The only cysteine of the target, a bacterial PqqD family protein, lay on a helix within the antibody's site, beside a phenylalanine and ahead of a run of acidic residues. In the starting Fv, the heavy chain spanned this helix and a neighbouring strand, while the light chain faced mainly the acidic run.

Target sequence: MEFKKNVQVRKEKFGTVIFETLKEKVFVTNETGAEIIERLKEKKTPDVIVNELASLYGASKEAIANDVNCFIENMIDQEVLAR

Starting Fv: VH: EVKLHQSGAELVNPGASVKISCKAPGYSFFFMQVEWVKQRPGHGLEWIGEIQTQIGTTNYNEKFKDKATFTADTSSNTAYMQLSSLTSDDSAVYYCAKNRFYYWGQGTTVTVSS VL: DIELTQSPSSMYASLGERVTITCKASQDISDSLNWFQQKPGKSPKTLIYHSDKLKDGVPSRFSGSGSGQDYSLIISSLEFEDMGIYYCLQKKSSVFTFGGGTKLELK

Structure prediction before any mutation:
């Protein structure tokens, strides 16, 4: 999975700002979305991301997996990520 | 199955307004987008619009731009749709859906009395 | 707006049959298409996103295919619980549109 070339991300204290420059779209995530984006930038797989975030938040792997998958598919749908 | 909880059914008079809530339960707090959908009996599904909850940016279907108003409260993980100037054509089941339709709410039935 | 035309509008099928439902877009939607199932009195349930990706927990007898303007939902072997109305949705444009639905009934 790769970020598309017309996408810039800026980490903030509240989360992450994502700029899609071709269609001039802005997306904003909270801190949980920012943690997912950080790990995607490190080329981690969804399974690794789920395990790390489940540990970080002390949450069930199933709940984290649903959120991670939802986030990733949303980013692909918005042309922020490429499969 | 259902990750979103909508407010209960409404029976309202013509000309009134109604405000439907859509809340994500649990820790799942990143609302990127909330979609709103109308379904009248026998008429299928119509997209009303969406709100990007973190910044309040809205995109309305032109058909509904004078009917629906979206707001969001990120501190409570709740999105709202207000329907104004209600007529019998507004009687429908209204759904919210989260993050480009990955999750759906259970629906809210609005009935506009004659 | 991008129009989606579903075919057929309704159909009868027998248990164990292979069922194909089609969705044709008025222009290229680049796989930006979801499939939903709705049973009577229930909310829609996402089956397929991005034209061919099965949502977790959806039975493997469901599959999606297609590209460009032409997409299909396939049920490889119909089960009793598959009765309901099926909708496609495009997310390519800034105005999302649903297909008119396909009602699937037991023969």
């Amino acid at each position: 999975m790769e970020f598309k070339k017309n996408v810039q991300v800026r980490k903030e204290k509240f989360g992450t700002v994502i700029f899609e420059t071709l269609k001039e779209k802005v997306f904003v995530t909270n801190e949980t979305g920012a943690e997912i984006i950080e790990r995607l930038k490190e080329k981690k797989t969804p399974d690794v991301i789920v395990n790390e975030l489940a540990s970080l938040y002390g949450a069930s792997k199933e709940a984290i997996a649903n959120d991670v998958n939802c986030f990733i598919e949303n980013m692909i749908d918005q042309e922020v990520l490429a499969r | 199955e259902v990750k979103l909880h909508q407010s209960g059914a409404e029976l309202v008079n013509p000309g009134a307004s109604v405000k439907i809530s859509c809340k994500a339960p649990g820790y799942s707090f990143f609302f990127m987008q909330v979609e709103w959908v109308k379904q009248r009996p026998g008429h299928g599904l119509e997209w009303i619009g969406e709100i990007q909850t973190q910044i309040g940016t809205t995109n309305y279907n032109e058909k509904f731009k004078d009917k629906a108003t979206f707001t969001a409260d990120t501190s409570s993980n709740t999105a709202y749709m207000q329907l104004s100037s209600l007529t019998s054509d507004d009687s429908a089941v209204y759904y919210c859906a989260k993050n480009r339709f990955y999750y759906w709410g259970q629906g809210t039935t609005v009935t506009v009395s004659s | 707006d991008i129009e989606l035309t579903q075919s057929p509008s309704s159909m009868y099928a027998s248990l164990g049959e292979r069922v194909t439902i089609t969705c044709k877009a008025s222009q290229d939607i680049s796989d930006s298409l979801n499939w939903f199932q709705q049973k009577p009195g229930k909310s829609p349930k996402t089956l397929i996103y991005h034209s061919d990706k099965l949502k977790d927990g959806v039975p493997s007898r469901f599959s999606g295919s297609g590209s460009g303007q032409d997409y299909s939902l396939i049920i490889s072997s119909l089960e009793f619980e598959d009765m309901g109305i099926y909708y496609c949705l495009q997310k390519k444009s800034s105005v999302f549109t649903f297909g008119g639905g396909t009602k699937l009934e037991l023969k």

All structures and binding effects described here were predicted by computation, and none was measured. Residues are numbered sequentially along each chain, not by an antibody scheme. Each candidate was compared with its parent, the best design up to that point.

## Candidate 1

Heavy Y102R came out behind in the prediction. The CDR-H3 tyrosine had rested against target N69 and C70. The arginine could not be placed reliably, so loss of that ring packing was only a possible cause.

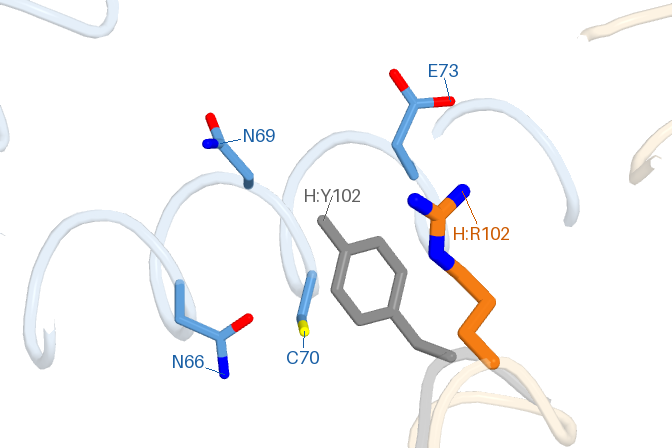
Heavy Y102R near target N69 and C70, with the old side chain gray, the new one orange and target residues blue. In every panel, a dashed line is a polar contact in that particular model; the text follows the consensus of the predictions, so the two can differ.

## Candidate 2

Heavy S28K, heavy F29L and light H50R were together predicted to be helpful, and this candidate became the parent. In CDR-H1, marginal contacts gave way to heavy K28 lying against target Y57, with a backbone hydrogen bond to target T32, and heavy L29 against target D67. Light R50 kept the histidine's contact with target I76 and added a salt bridge to target E73, although it approached the like-charged target R83. No substitution could be credited alone.

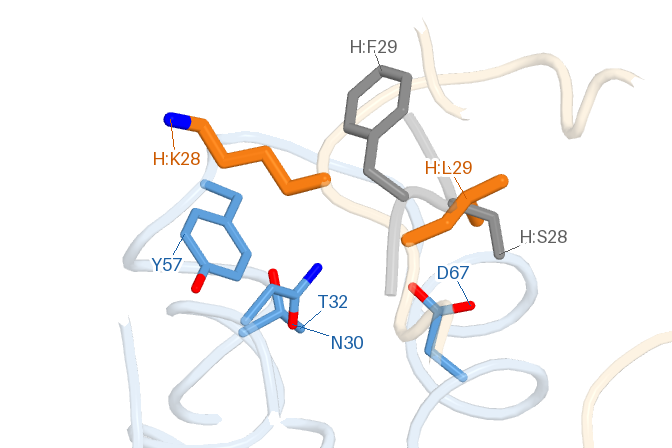
Heavy S28K and F29L with target N30, T32, Y57 and D67.

## Candidate 3

Heavy F31L with Q52T was expected to reduce affinity greatly. Heavy Q52, in CDR-H2, had hydrogen-bonded to the backbone of target V26 and V28, which threonine was probably too short to reach. The pose shifted, and heavy L31 only grazed target F71 and N74.

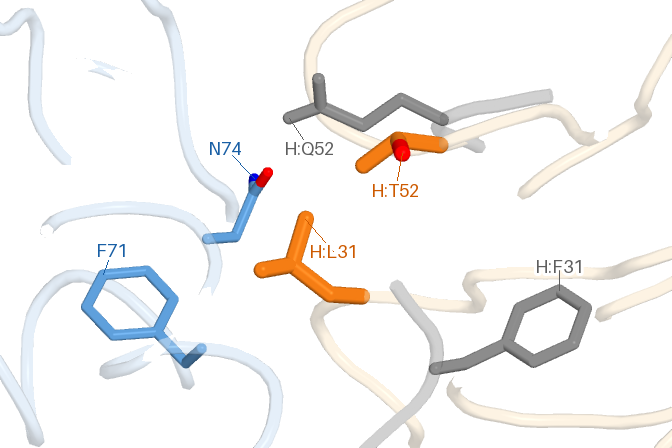
Heavy F31L and Q52T near target F71 and N74, with the old binder superposed on the new pose.

## Candidate 4

The prediction put heavy Y102A far behind the parent. The tyrosine had covered target C70 and E73, and no dependable placement emerged for alanine. As with arginine, the result suggested that this helix surface favored a ring.

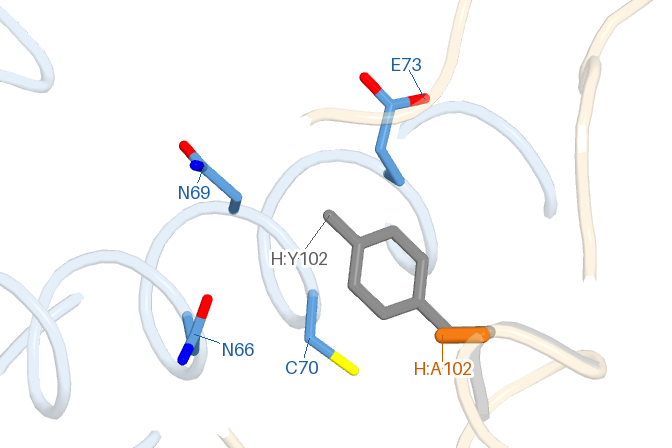
Heavy Y102A, laid onto the parent's pose, near target C70 and E73.

## Candidate 5

Heavy M32D came out ahead in the prediction and was carried forward. The CDR-H1 methionine had touched target M75; in a shifted pose, aspartate paired backbone to backbone with target V28. Heavy F30 paired likewise with target N30, and heavy K28 gained a salt bridge to target D67, though hydrogen bonds to target T32 and N74 were lost. The shorter side chain may have let the loop settle along the strand.

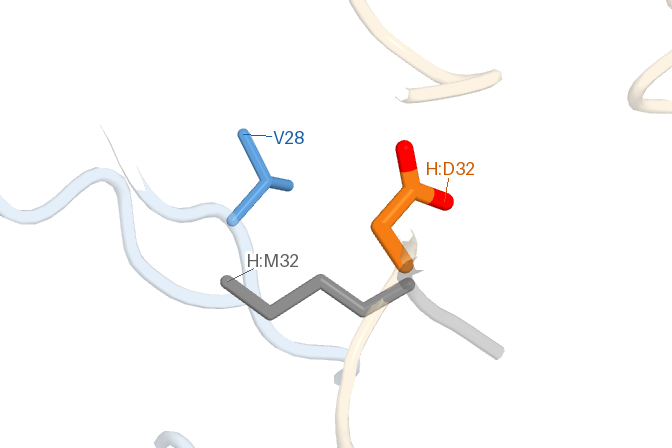
Heavy M32D beside target V28, with the old binder superposed on the new pose.

## Candidate 6

Combining heavy G26S and Q52Y was predicted to be very harmful. Heavy position 26 remained at the fringe of target N30. Heavy Y52 lay against target F27 and V28 but gave up the glutamine's hydrogen bonds to the strand backbone, which packing apparently could not replace.

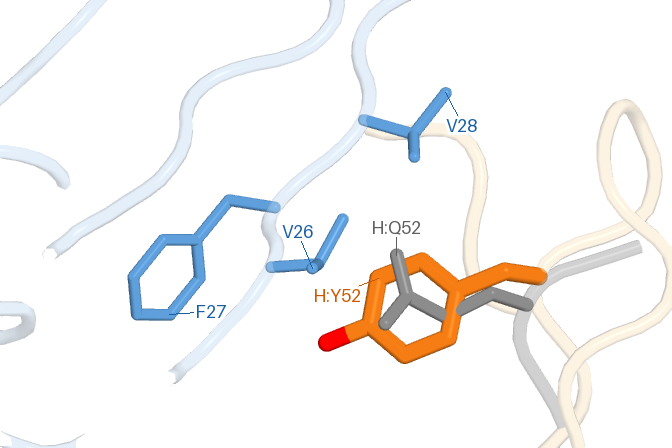
Heavy Q52Y with target V26, F27 and V28.

## Candidate 7

Heavy Y27L with light D31F was expected to enhance affinity, giving a new parent. Heavy L27 preserved the backbone hydrogen bonds to target N30 and T32, while its packing moved from target T32 to Y57, a plausible partner for leucine. Light position 31, in CDR-L1, made no lasting contact before or after, although a contribution could not be excluded.

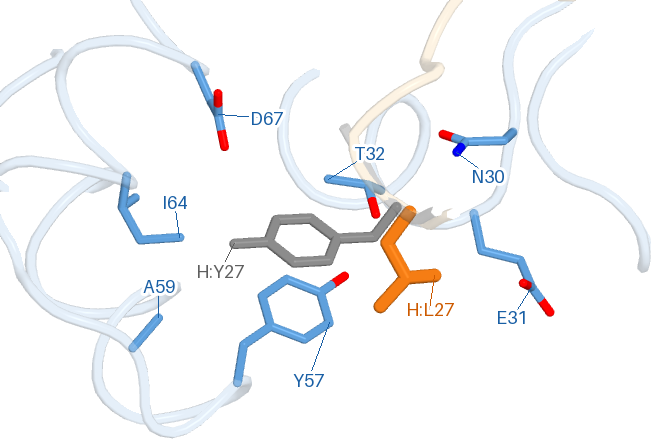
Heavy Y27L among target N30, T32 and Y57.

## Candidate 8

Heavy F30I was predicted to be harmful. Isoleucine retained the backbone bond to target N30 and the contacts with target T32, D67 and F71. However, heavy L27 lost its hold on target T32 and Y57, suggesting that the branched side chain disturbed the surrounding loop.

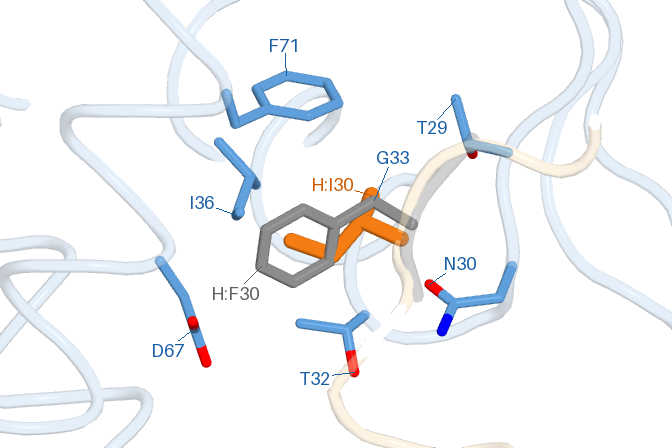
Heavy F30I with target N30, T32, D67 and F71.

## Candidate 9

With heavy L29I and F31Y, the design fell far behind in the prediction. Heavy F31 had nestled among target T29, F71, N74 and M75; tyrosine hydrogen-bonded to the target F71 backbone but left T29. Heavy I29 kept its backbone bond to target N30, whereas heavy L27 lost its own. Either the hydroxyl or the new branching may have strained the loop.

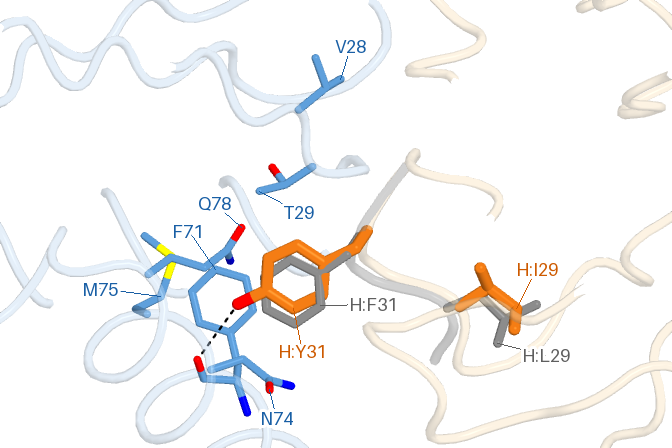
Heavy L29I and F31Y near target T29, F71, N74 and M75.

## Candidate 10

The reversions light F31D and R50H were expected to reduce affinity. Histidine hydrogen-bonded to target E73 but lacked the arginine's salt bridges to target E73 and D77. Because light position 31 still had no stable contact, weaker charge pairing with the helix seemed the likelier cause.

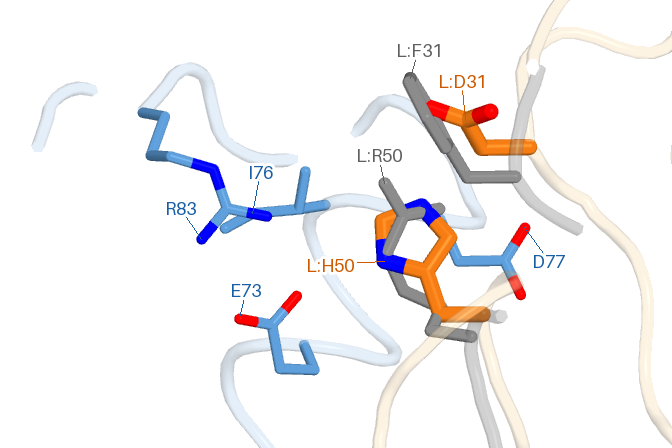
Light F31D and R50H with target E73, I76, D77 and R83.

## Candidate 11

Heavy I55V, in CDR-H2, came out behind in the prediction. Isoleucine had spanned target V26 and V28, whereas valine reached only the latter, presumably leaving this hydrophobic patch less well covered.

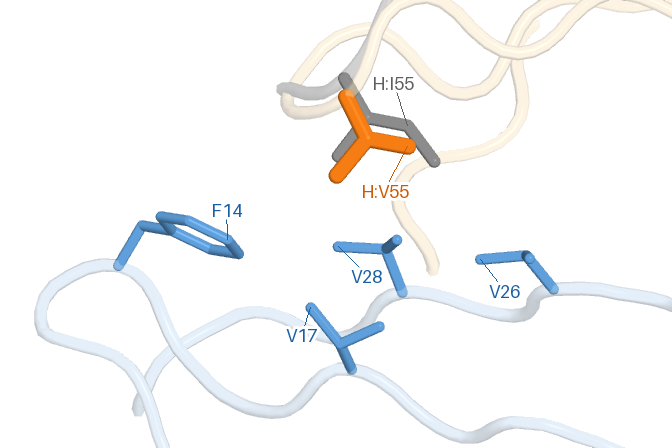
Heavy I55V near target F14, V26 and V28.

## Candidate 12

A large reduction in affinity was expected from heavy F31M with Y102W. Methionine reached target F27 but surrendered the phenylalanine's contacts with target N74 and M75. Tryptophan touched more of the helix and hydrogen-bonded to target N66, yet heavy L27 lost its backbone bonds. The losses in CDR-H1 may have outweighed the gains.

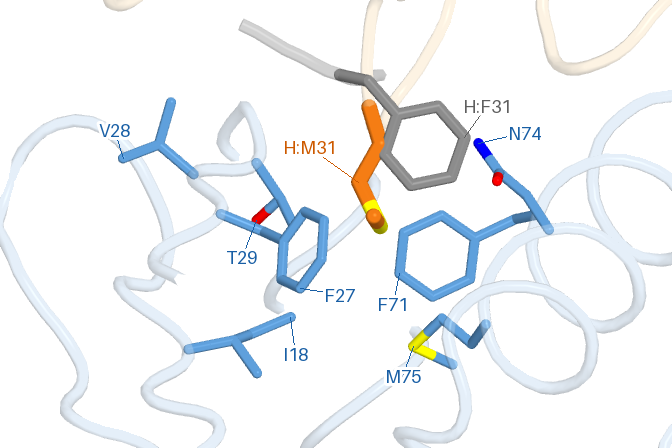
Heavy F31M with target F27, T29, F71, N74 and M75.

## Candidate 13

Heavy F31T with light Y49E was predicted to be strongly harmful. Threonine merely brushed the site that phenylalanine had filled. The framework residue light Y49 had lain against target C70 and E73; glutamate scarcely met E73, whose charge probably repelled it.

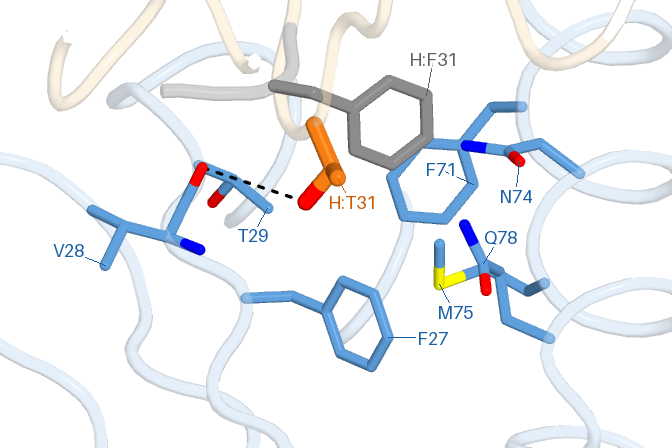
Heavy F31T near target V28, T29 and F71.

## Candidate 14

Heavy D32E came out far behind in the prediction. The pose moved, the backbone pairing with target V28 disappeared, and glutamate found no consistent partner. With charge unchanged, length appeared to matter, in keeping with aspartate's earlier advantage over methionine.

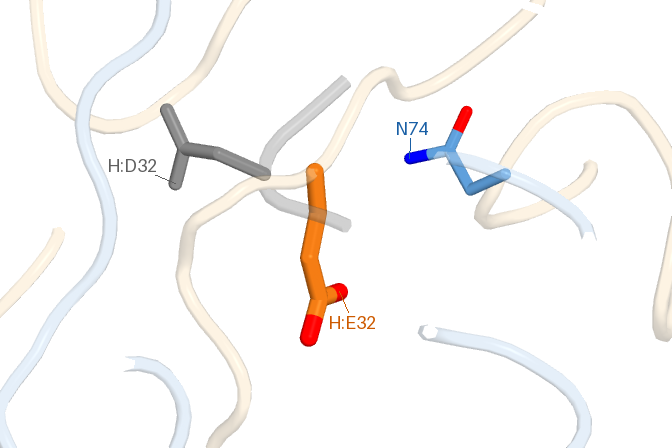
Heavy D32E near target N74, with the old binder superposed on the new pose.

## Candidate 15

Heavy L29Y and F31R were together expected to reduce affinity sharply. In the parent, these positions had supplied a backbone bond to target N30 and packing around target F71. Neither new residue could be positioned with confidence, although a charge would plausibly be costly in that largely nonpolar pocket.

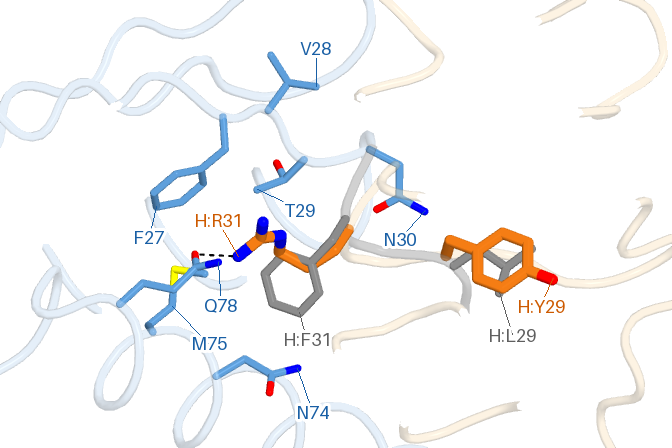
Heavy L29Y and F31R with target T29, N30, N74 and M75.

## Candidate 16

The prediction placed heavy Q54N with light K53R far behind. In CDR-H2, asparagine kept the contact with target F14 but lost V28, while light R53 gained a salt bridge to target E73 and stayed near target R83. These modest changes did not explain so large an effect.

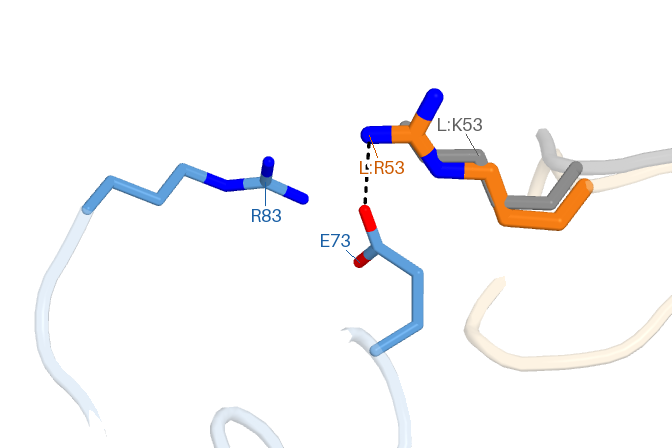
Light K53R with target E73 and R83.

## The resulting design

Candidate 7 was the best design overall, far ahead of the start in the prediction. It carried heavy Y27L, S28K, F29L and M32D, with light D31F and H50R.

Final Fv: VH: EVKLHQSGAELVNPGASVKISCKAPGLKLFFDQVEWVKQRPGHGLEWIGEIQTQIGTTNYNEKFKDKATFTADTSSNTAYMQLSSLTSDDSAVYYCAKNRFYYWGQGTTVTVSS VL: DIELTQSPSSMYASLGERVTITCKASQDISFSLNWFQQKPGKSPKTLIYRSDKLKDGVPSRFSGSGSGQDYSLIISSLEFEDMGIYYCLQKKSSVFTFGGGTKLELK

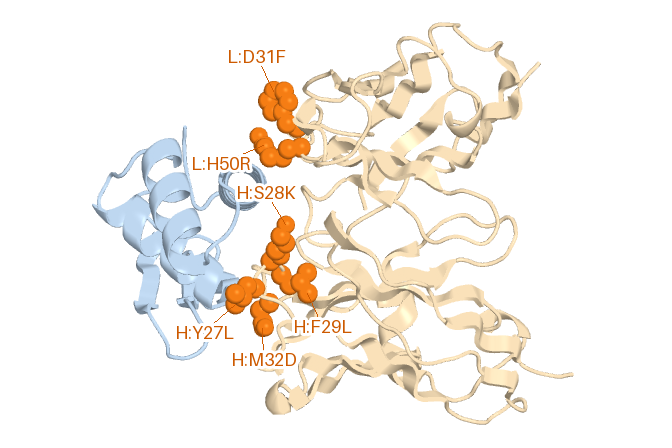
The final complex, with the target pale blue, the binder pale orange and side chains that differ from the start as orange spheres.

In this confidently modelled interface, the predictions favored a CDR-H1 hydrogen-bonded through its backbone to target V28, N30 and T32. That arrangement went with leucine at heavy 27, lysine at heavy 28 opposite target D67, phenylalanines at heavy 30 and 31 around target F71, and a short aspartate at heavy 32. The target strand was best matched by hydrogen bonds from heavy Q52 and hydrophobic cover from heavy I55. Along the helix, the favored design set heavy Y102 and light Y49 over target C70, and the cationic heavy R100, light R50 and light K91 against the acidic patch of target E73 and D77.

The predictions disfavored a longer side chain at heavy 32, a shorter one at heavy 55, and loss of the ring at heavy 30 or 102. Every replacement of heavy F31 or Q52 also fell far behind, though always alongside another substitution, so the case for preserving them was less direct.